# Editing a minibinder against an actinomycete cupin domain

A tryptophan on one of the target's helices stands between two kinds of surface: a histidine-rich region of strands and loops, and a hydrophobic face of leucines, prolines and phenylalanines. The target is a cupin type-2 domain-containing protein from Actinomycetes, possibly a single domain of it, and the binder is a 69-residue minibinder.

Target sequence: MADIGSVLTFRNGHRVTLVDRGADARGAYLRLEHVLPHIGREAGPHWHPEISETWTIRTGRVRFRVDGEDIVAGPGDTVTAPPRAVHEFWNEANDTVMDHVIRPPLQHWEMFEFWSGLDNANKTTASKLPRNPLALGLLWEYQDGYLAGPPALLQRLIFGGLAGLARRTGYARRLLISVSA

Starting binder: RRRRRRDRDDDEEYSYEFSERAFLRRLARALRRLGGGASLHDIVVAILKAMFGLDSDDELEFVANFFRS

Predicted starting complex, target first:
Amino acid sequence: MADIGSVLTFRNGHRVTLVDRGADARGAYLRLEHVLPHIGREAGPHWHPEISETWTIRTGRVRFRVDGEDIVAGPGDTVTAPPRAVHEFWNEANDTVMDHVIRPPLQHWEMFEFWSGLDNANKTTASKLPRNPLALGLLWEYQDGYLAGPPALLQRLIFGGLAGLARRTGYARRLLISVSA
Amino acid sequence: RRRRRRDRDDDEEYSYEFSERAFLRRLARALRRLGGGASLHDIVVAILKAMFGLDSDDELEFVANFFRS
Repeated sequence: MADIGSVLTFRNGHRVTLVDRGADARGAYLRLEHVLPHIGREAGPHWHPEISETWTIRTGRVRFRVDGEDIVAGPGDTVTAPPRAVHEFWNEANDTVMDHVIRPPLQHWEMFEFWSGLDNANKTTASKLPRNPLALGLLWEYQDGYLAGPPALLQRLIFGGLAGLARRTGYARRLLISVSA
Repeated sequence: RRRRRRDRDDDEEYSYEFSERAFLRRLARALRRLGGGASLHDIVVAILKAMFGLDSDDELEFVANFFRS
């Protein structure tokens, strides 16, 4: 388990800090802080079967679209995407800082950890897409989520199949050793 | 193709539509063009392009943003 205060970095300057994890009256949660360095799209339309997410902007500005509704959030504003809500968002200020609460946490911290490891090992494109499809499948496995459009079953077959292949070929073991250093 | 949910036209909206028939048609065409020497990478790119109706590899960068939550 990573310690509170751990920071993950991406080469483009995106930072993710583990601020807290625990449980309260609404259940288990993971609290992160993001620094988003550049204006632009941060996420395209996707949804989570189980995870609910809440963002609070500390500085800067983010435009969210949640189930088709646009919400422009500035300092102090809070936006929630409940389970299965299709959402996407764009950073509209350099160096936006936002709080990010994930309920339940599932493997969401581990997803960022692995993704940051891939990025710092130069295994991703400039937009952080894993170049190797086997790595893409392994990263997807941490995610409680699907891109909007194609059926979830089709996405599970493609990405899950890639993860399975990564394991059967020994790629998963080799990759995890390489990015955990 | 993007879908509009607001009072504006669809100039800035992604379409969430998916057609199984269109997917299979695009996939079959793409795989025929790749031939027997295609790498796993090329096959996966073809599948993703067919699945999302994409024309270029630059549009695949959209998949990476899915991990931001």

All structures here are predicted, and effects on binding are computed from their interfaces rather than measured. Each mutant is made from, and compared with, the best design so far, called the working design.

## 1. Positions 51, 52 and 65

The binder's methionine 51 changes to leucine, phenylalanine 52 to tyrosine and asparagine 65 to aspartate. The predicted effect is positive. Leu51 keeps the target's Pro150 and Leu154 and adds Ile158. Tyr52 retains the ring's packing, reaches target Phe159 and hydrogen-bonds to Gln155. Asp65 forms a salt bridge with target Arg41 and a hydrogen bond to the Gly44 backbone. Any of these could contribute, and all three edits enter the working design.

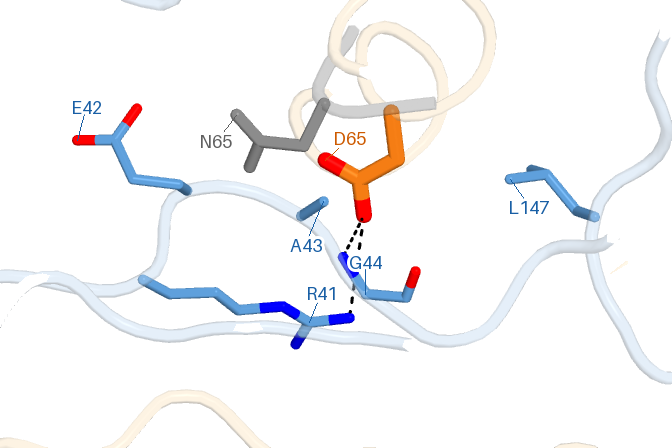
Asparagine 65 to aspartate near target Arg41, Ala43 and Gly44, with the old side chain gray, the new one orange and target residues blue. Each close-up shows one of several predicted models, with close polar atoms joined by dashes; a bond that most other predictions lack is treated as absent in the text.

## 2. Positions 23, 60, 67 and 69

Changing phenylalanine 23 to tyrosine, leucine 60 to glutamate, phenylalanine 67 to methionine and serine 69 to aspartate has a strongly negative predicted effect. The mutant cannot be placed reliably on the target. In the working design, Phe67 sits among the target's Met111, Trp115, Leu136, Leu139, Trp140 and Gln143, while Ser69 hydrogen-bonds to target histidines. A flexible methionine may fill that pocket poorly, or aspartate may not suit the polar site.

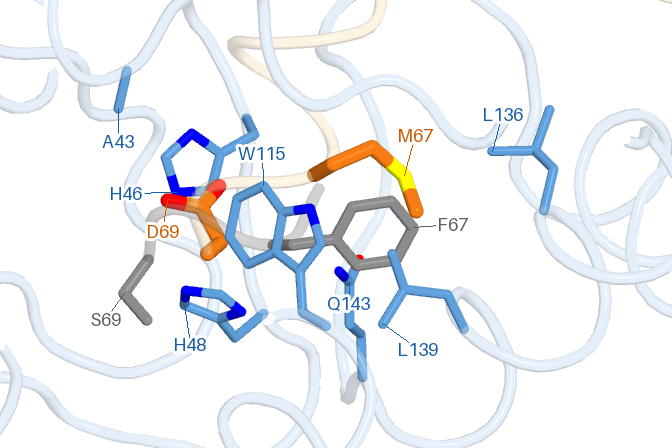
Serine 69 to aspartate and phenylalanine 67 to methionine, with target His46, His48, Trp115 and Leu139.

## 3. Positions 51, 63 and 66

This mutant takes leucine 51 to tyrosine, valine 63 to tryptophan and phenylalanine 66 to leucine. The predicted effect is negative and large, with no trustworthy binding mode. Binder Leu51 and Val63 lie against hydrophobic target residues, including Leu154 and Leu136 respectively, so large rings may crowd the interface.

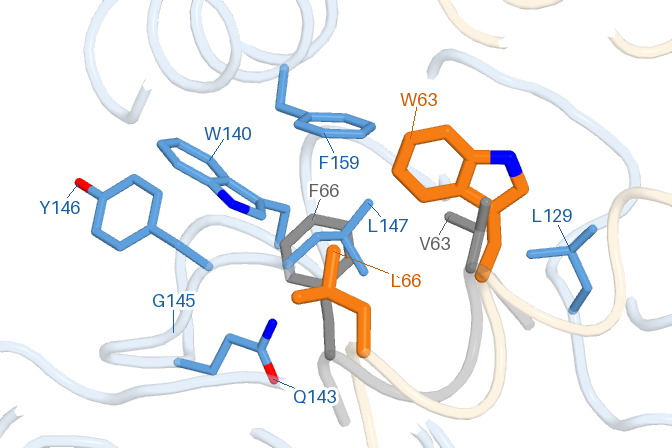
Phenylalanine 66 to leucine and valine 63 to tryptophan, with target Leu129, Trp140, Leu147 and Phe159.

## 4. Positions 12, 40, 52 and 62

Glutamate 12 becomes aspartate, alongside leucine 40 to phenylalanine, tyrosine 52 to phenylalanine and phenylalanine 62 to tyrosine. The predicted effect is negative. Phe52 packs as the tyrosine does but cannot hydrogen-bond to target Gln155, a plausible cost. Binder Ser69 also loses its bond to target His48. New contacts from Phe40 to target Leu162 and from Tyr62 to target Arg41 do not rescue the mutant.

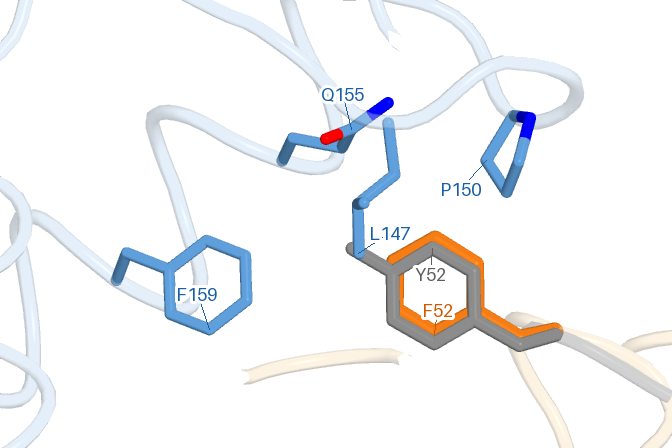
Tyrosine 52 to phenylalanine, with target Leu147, Pro150, Gln155 and Phe159.

## 5. Positions 44, 62 and 69

With valine 44 to arginine, phenylalanine 62 to tyrosine and serine 69 to threonine, the predicted effect is sharply negative. The binder's placement becomes uncertain. Val44 normally rests on the target's Pro133 and Leu162, an unpromising setting for a long, charged side chain. Threonine's extra methyl group may also crowd the binder's terminus.

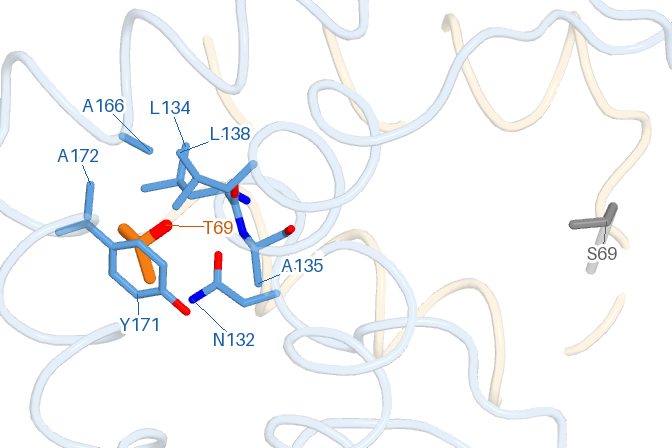
Serine 69 to threonine, with the mutant laid onto the earlier design's pose and target Asn132, Leu134 and Tyr171 drawn.

## 6. Positions 12, 51, 52 and 65

The edits are glutamate 12 to arginine, leucine 51 to methionine, tyrosine 52 to phenylalanine and aspartate 65 to arginine. Their predicted effect is negative. Met51 keeps the leucine's partners, but Phe52 loses target Gln155 and Phe159. Arg65 bonds to the backbone of target Arg41, yet replaces a salt bridge with a pairing of like charges. Either change could outweigh the new contacts.

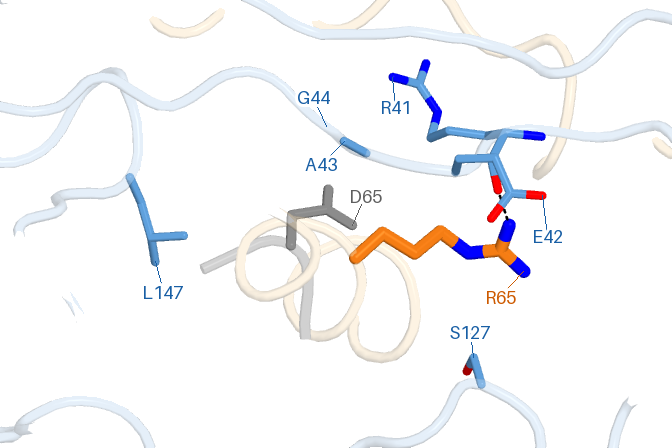
Aspartate 65 to arginine, with target Arg41, Glu42 and Ala43.

## 7. Positions 11, 51 and 64

A strongly negative effect is predicted for aspartate 11 to glutamine, leucine 51 to alanine and alanine 64 to leucine. Ala51 only grazes the target's Pro150 and Leu154, and neighbouring Tyr52 stops packing against target Gln155 and Phe159. Although Leu64 gains target Leu147, the short alanine probably leaves the hydrophobic face underfilled.

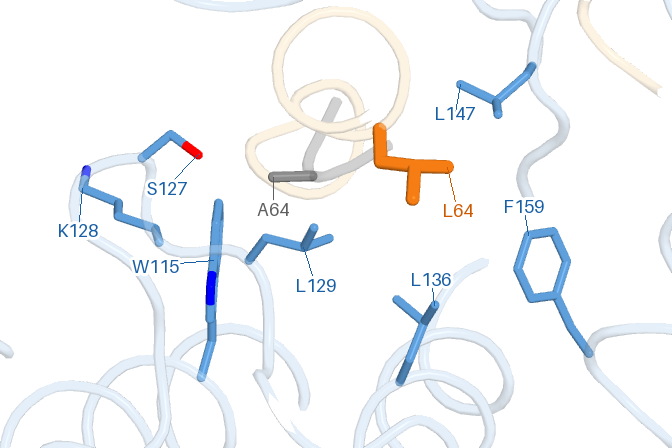
Alanine 64 to leucine, with target Leu129 and Leu147.

## 8. Positions 1, 61 and 68

For arginine 1 to glycine, glutamate 61 to arginine and arginine 68 to asparagine, the predicted effect is positive. Asn68 keeps the hydrogen bond to the target's Glu42 backbone and the packing on Trp115. It gives up a salt bridge with Glu42, but also removes a positive charge near target Lys128, which may help. Arg61 loses the bond to target Thr125, and position 1 has no lasting contact. With several interactions lost, the contacts explain the gain only in part. All three edits are carried forward.

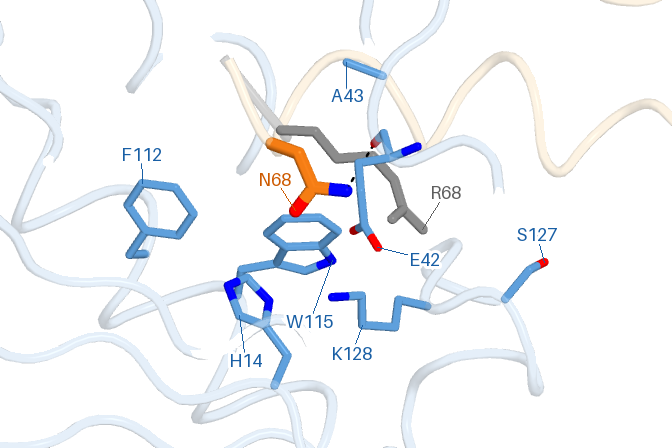
Arginine 68 to asparagine, with target Glu42, Trp115 and Lys128.

## 9. Positions 6, 62, 63 and 66

Arginine 6 to tyrosine accompanies phenylalanine 62 to tyrosine, valine 63 to isoleucine and phenylalanine 66 to glutamine. The predicted effect is positive. The longer Ile63 extends from the target's Leu129 to Leu136 and Phe159. Gln66 gives up target His46 but stays against Leu147 and hydrogen-bonds to Gln143. Tyr62 shifts onto target Arg41, while Tyr6 makes no steady contact. Fuller packing and a matched polar partner are plausible reasons, though neither is isolated. This mutant becomes the working design.

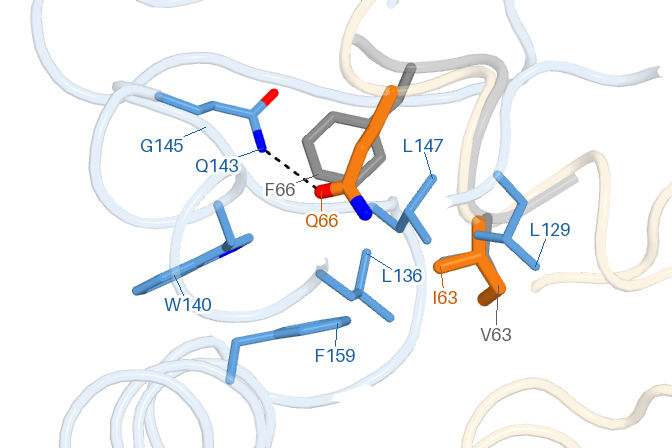
Phenylalanine 66 to glutamine and valine 63 to isoleucine, with target Leu129, Leu136, Gln143 and Phe159.

## 10. Positions 14, 47 and 61

Combining tyrosine 14 to leucine, isoleucine 47 to valine and arginine 61 to glutamate gives an essentially neutral predicted effect. Leu14 trades the target's Pro45 for Arg41, Val47 still meets Ile158, and Glu61 recovers the bond to Thr125. These positions may be tolerant, or their effects may cancel. The working design is unchanged.

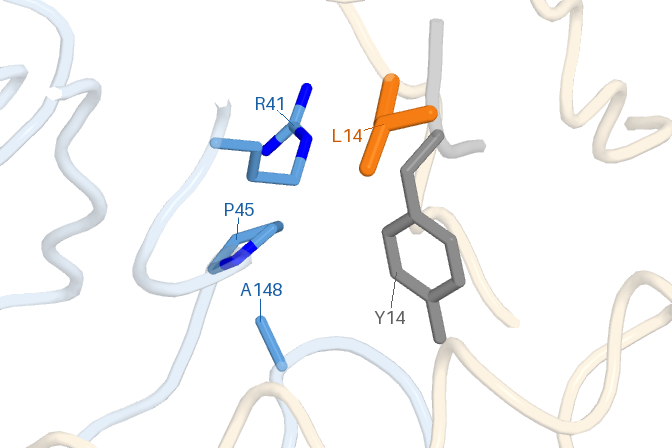
Tyrosine 14 to leucine, with target Arg41, Pro45 and Ala148.

## 11. Positions 16, 52 and 67

The predicted effect of tyrosine 16 to glutamine, tyrosine 52 to valine and phenylalanine 67 to leucine is strongly negative. No dependable pose emerges. Aromatic rings disappear from the target's Pro45 and Ala148 loops, its Pro150 surface and its Trp115 pocket together, and the smaller replacements probably cover too little.

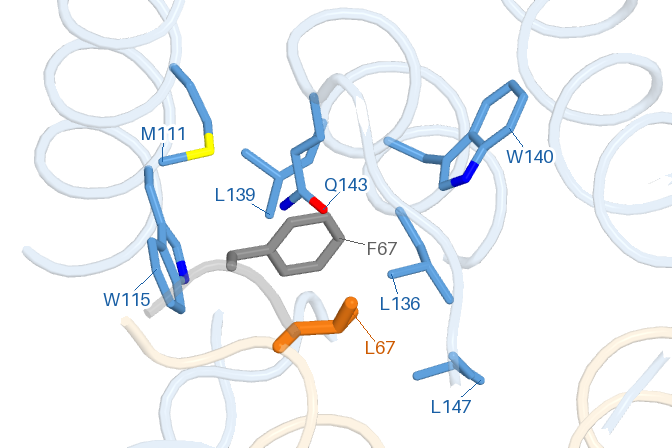
Phenylalanine 67 to leucine, with target Met111, Trp115, Leu139 and Trp140.

## 12. Positions 16, 18, 55 and 66

Here tyrosine 16 goes to phenylalanine, phenylalanine 18 to aspartate, aspartate 55 to glutamate and glutamine 66 to phenylalanine. A large negative effect is predicted. Asp18 abandons the target's Gly149, Pro150, Pro151 and Leu154, a nonpolar patch ill suited to a carboxylate. Phe16 moves to target Pro151, and Phe66 gains packing on target His46 and Trp140 but loses the Gln143 hydrogen bond.

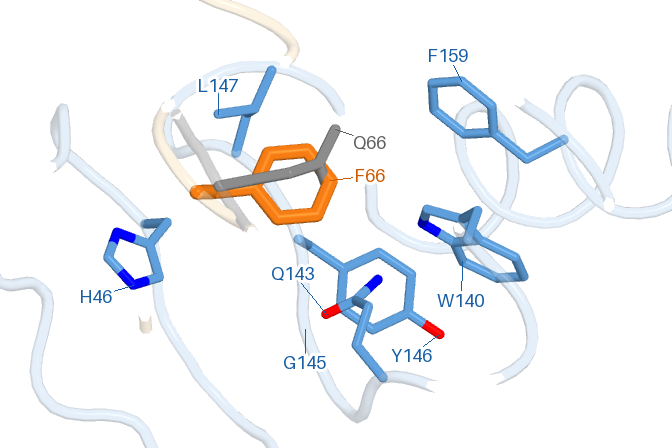
Glutamine 66 to phenylalanine, with target His46, Trp140, Gln143 and Leu147.

## 13. Positions 11, 18 and 41

Aspartate 11 to leucine, phenylalanine 18 to aspartate and histidine 41 to tyrosine give a strongly negative predicted effect. Binder position 11 remains without a steady partner, and Tyr41 keeps target Pro133. Asp18 again loses the proline-rich patch, this time with Tyr16 and Gln66 intact, strengthening the inference that the ring at 18 matters.

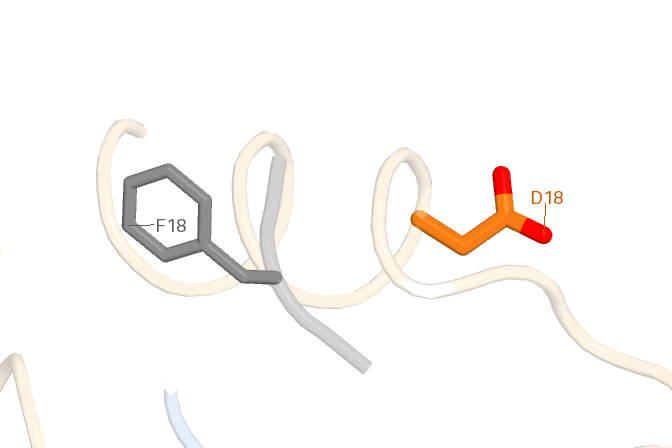
Phenylalanine 18 to aspartate, with the old binder laid onto the new pose and no target residue near enough to draw.

## 14. Positions 65, 66 and 67

Three neighbours change: aspartate 65 to methionine, glutamine 66 to isoleucine and phenylalanine 67 to threonine. The predicted effect is heavily negative. Thr67 still touches the target's Met111, Trp115 and Leu139 but no longer reaches Leu136, Trp140 or Gln143. Met65 and Ile66 add packing, apparently too little to offset a partly emptied pocket and the lost bond to target Gln143.

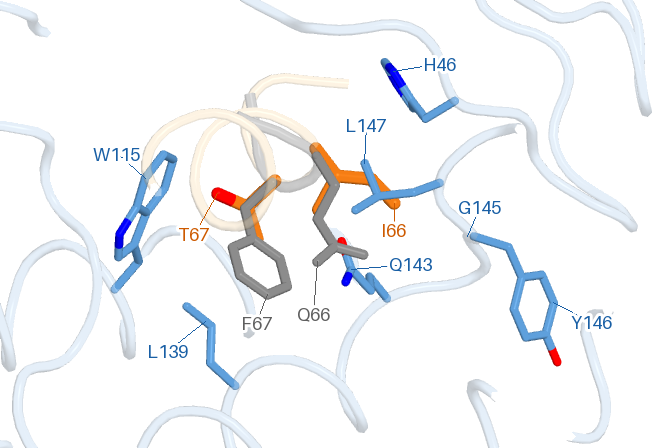
Phenylalanine 67 to threonine and glutamine 66 to isoleucine, with target Trp115, Leu139 and Gln143.

## 15. Positions 16, 41, 52 and 66

This mutant combines tyrosine 16 to phenylalanine, histidine 41 to tyrosine, tyrosine 52 to phenylalanine and glutamine 66 to phenylalanine. The predicted effect is strongly negative. Much of the packing survives, though Phe16 moves from the target's Pro45, Ala148 and Gly149 to Pro150. Hydrogen bonds from binder positions 52, 66 and 69 to target Gln155, Gln143 and His108 all vanish, suggesting that hydrophobic coverage alone is insufficient.

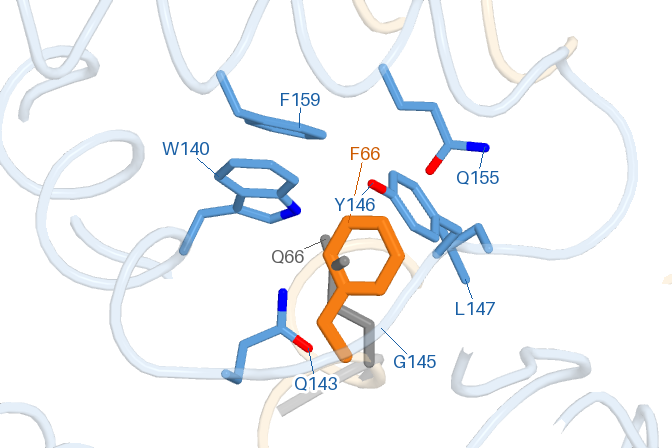
Glutamine 66 to phenylalanine, with target Trp140, Gln143 and Leu147.

## 16. Positions 2, 40 and 69

With arginine 2 to phenylalanine, leucine 40 to aspartate and serine 69 to tryptophan, the predicted effect is negative by a wide margin. Trp69 packs extensively, against target His14, Phe89, His100 and Trp115 among others, but loses the His108 bond. Asp40 leaves target Pro133 and Leu134 for Asn132. The pose shifts, and binder Val44 and Ile47 lose their hydrophobic partners. Bulk at the terminus or charge at position 40 could cause the displacement.

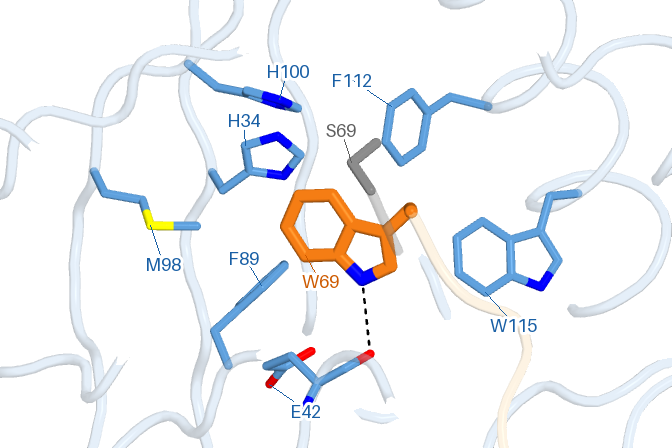
Serine 69 to tryptophan, with target Glu42, Phe89, His100 and Trp115.

## 17. Positions 3, 16 and 66

Arginine 3 to glutamine, tyrosine 16 to aspartate and glutamine 66 to arginine have a strongly negative predicted effect. The complex is too uncertain to assign contacts. Charges replace a ring on the target's Pro45 and a neutral amide beside its Leu147, and both may be poorly accommodated.

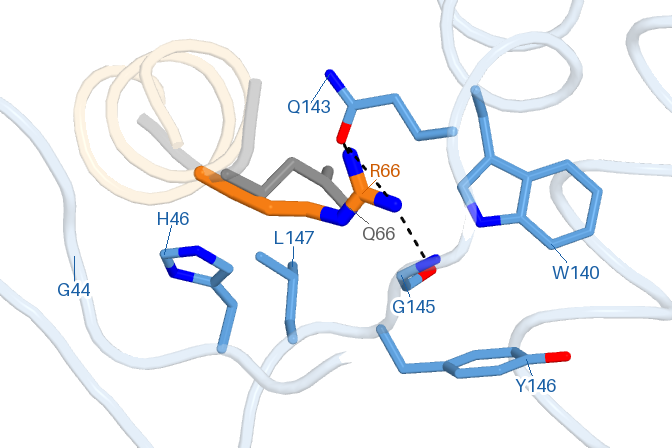
Glutamine 66 to arginine, with target Trp140, Gln143 and Leu147.

## 18. Positions 1, 14, 67 and 68

The edits are glycine 1 to tryptophan, tyrosine 14 to isoleucine, phenylalanine 67 to tyrosine and asparagine 68 to tyrosine. Their predicted effect is large and negative. Tyr67 retains only target Trp140, suggesting that the pocket does not welcome a hydroxyl. Tyr68 stays on target Trp115 but loses the Glu42 backbone bond, and Ile14 leaves target Pro45.

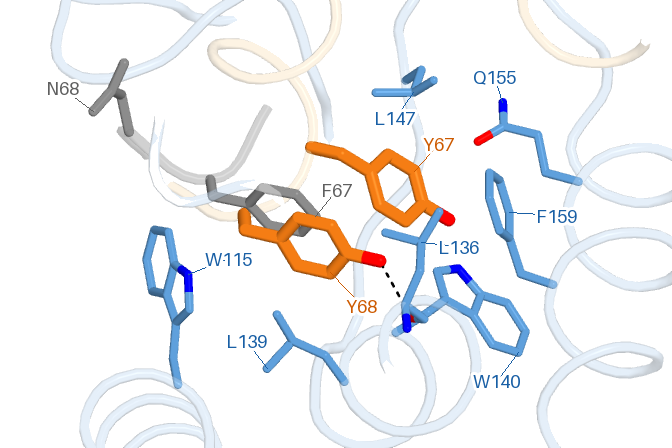
Phenylalanine 67 to tyrosine and asparagine 68 to tyrosine, with the old binder laid onto the new pose and target Trp115, Leu139 and Trp140 drawn.

## The resulting design

The best design overall is mutant 9, which includes the edits of mutants 1 and 8. It is predicted to be far better than the starting binder, with a confidently modelled interface.

Final binder: GRRRRYDRDDDEEYSYEFSERAFLRRLARALRRLGGGASLHDIVVAILKALYGLDSDDELRYIADQFNS

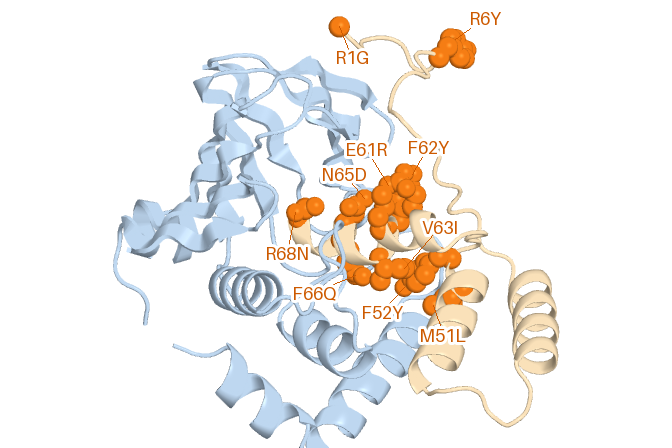
The whole final complex, with the target pale blue, the binder pale orange and side chains that differ from the start as orange spheres.

## What the target wants from a binder

Because edits come in groups, preferences at single positions remain inferences. The predictions favor binder Phe67 in the pocket around target Trp115 and Trp140, with a small serine at 69 near target His108. Every mutant that alters either fares much worse.

On the target's hydrophobic face, they favor aliphatic side chains at binder positions 40, 44, 47 and 48, a medium-sized leucine at 51 and isoleucine at 63. Binder Tyr16 and Phe18 cover the proline-rich loops. Neutral polar groups complete the interface: binder Tyr52 bonds to target Gln155, Gln66 to Gln143, and Asn68 to the Glu42 backbone.

The predictions argue against charges at binder positions 16, 18, 40 and 44, against shrinking 51 or 67, and against bulky rings at 51, 63 and 69. They also disfavor trading the hydrogen bonds at 52 and 66 for packing alone.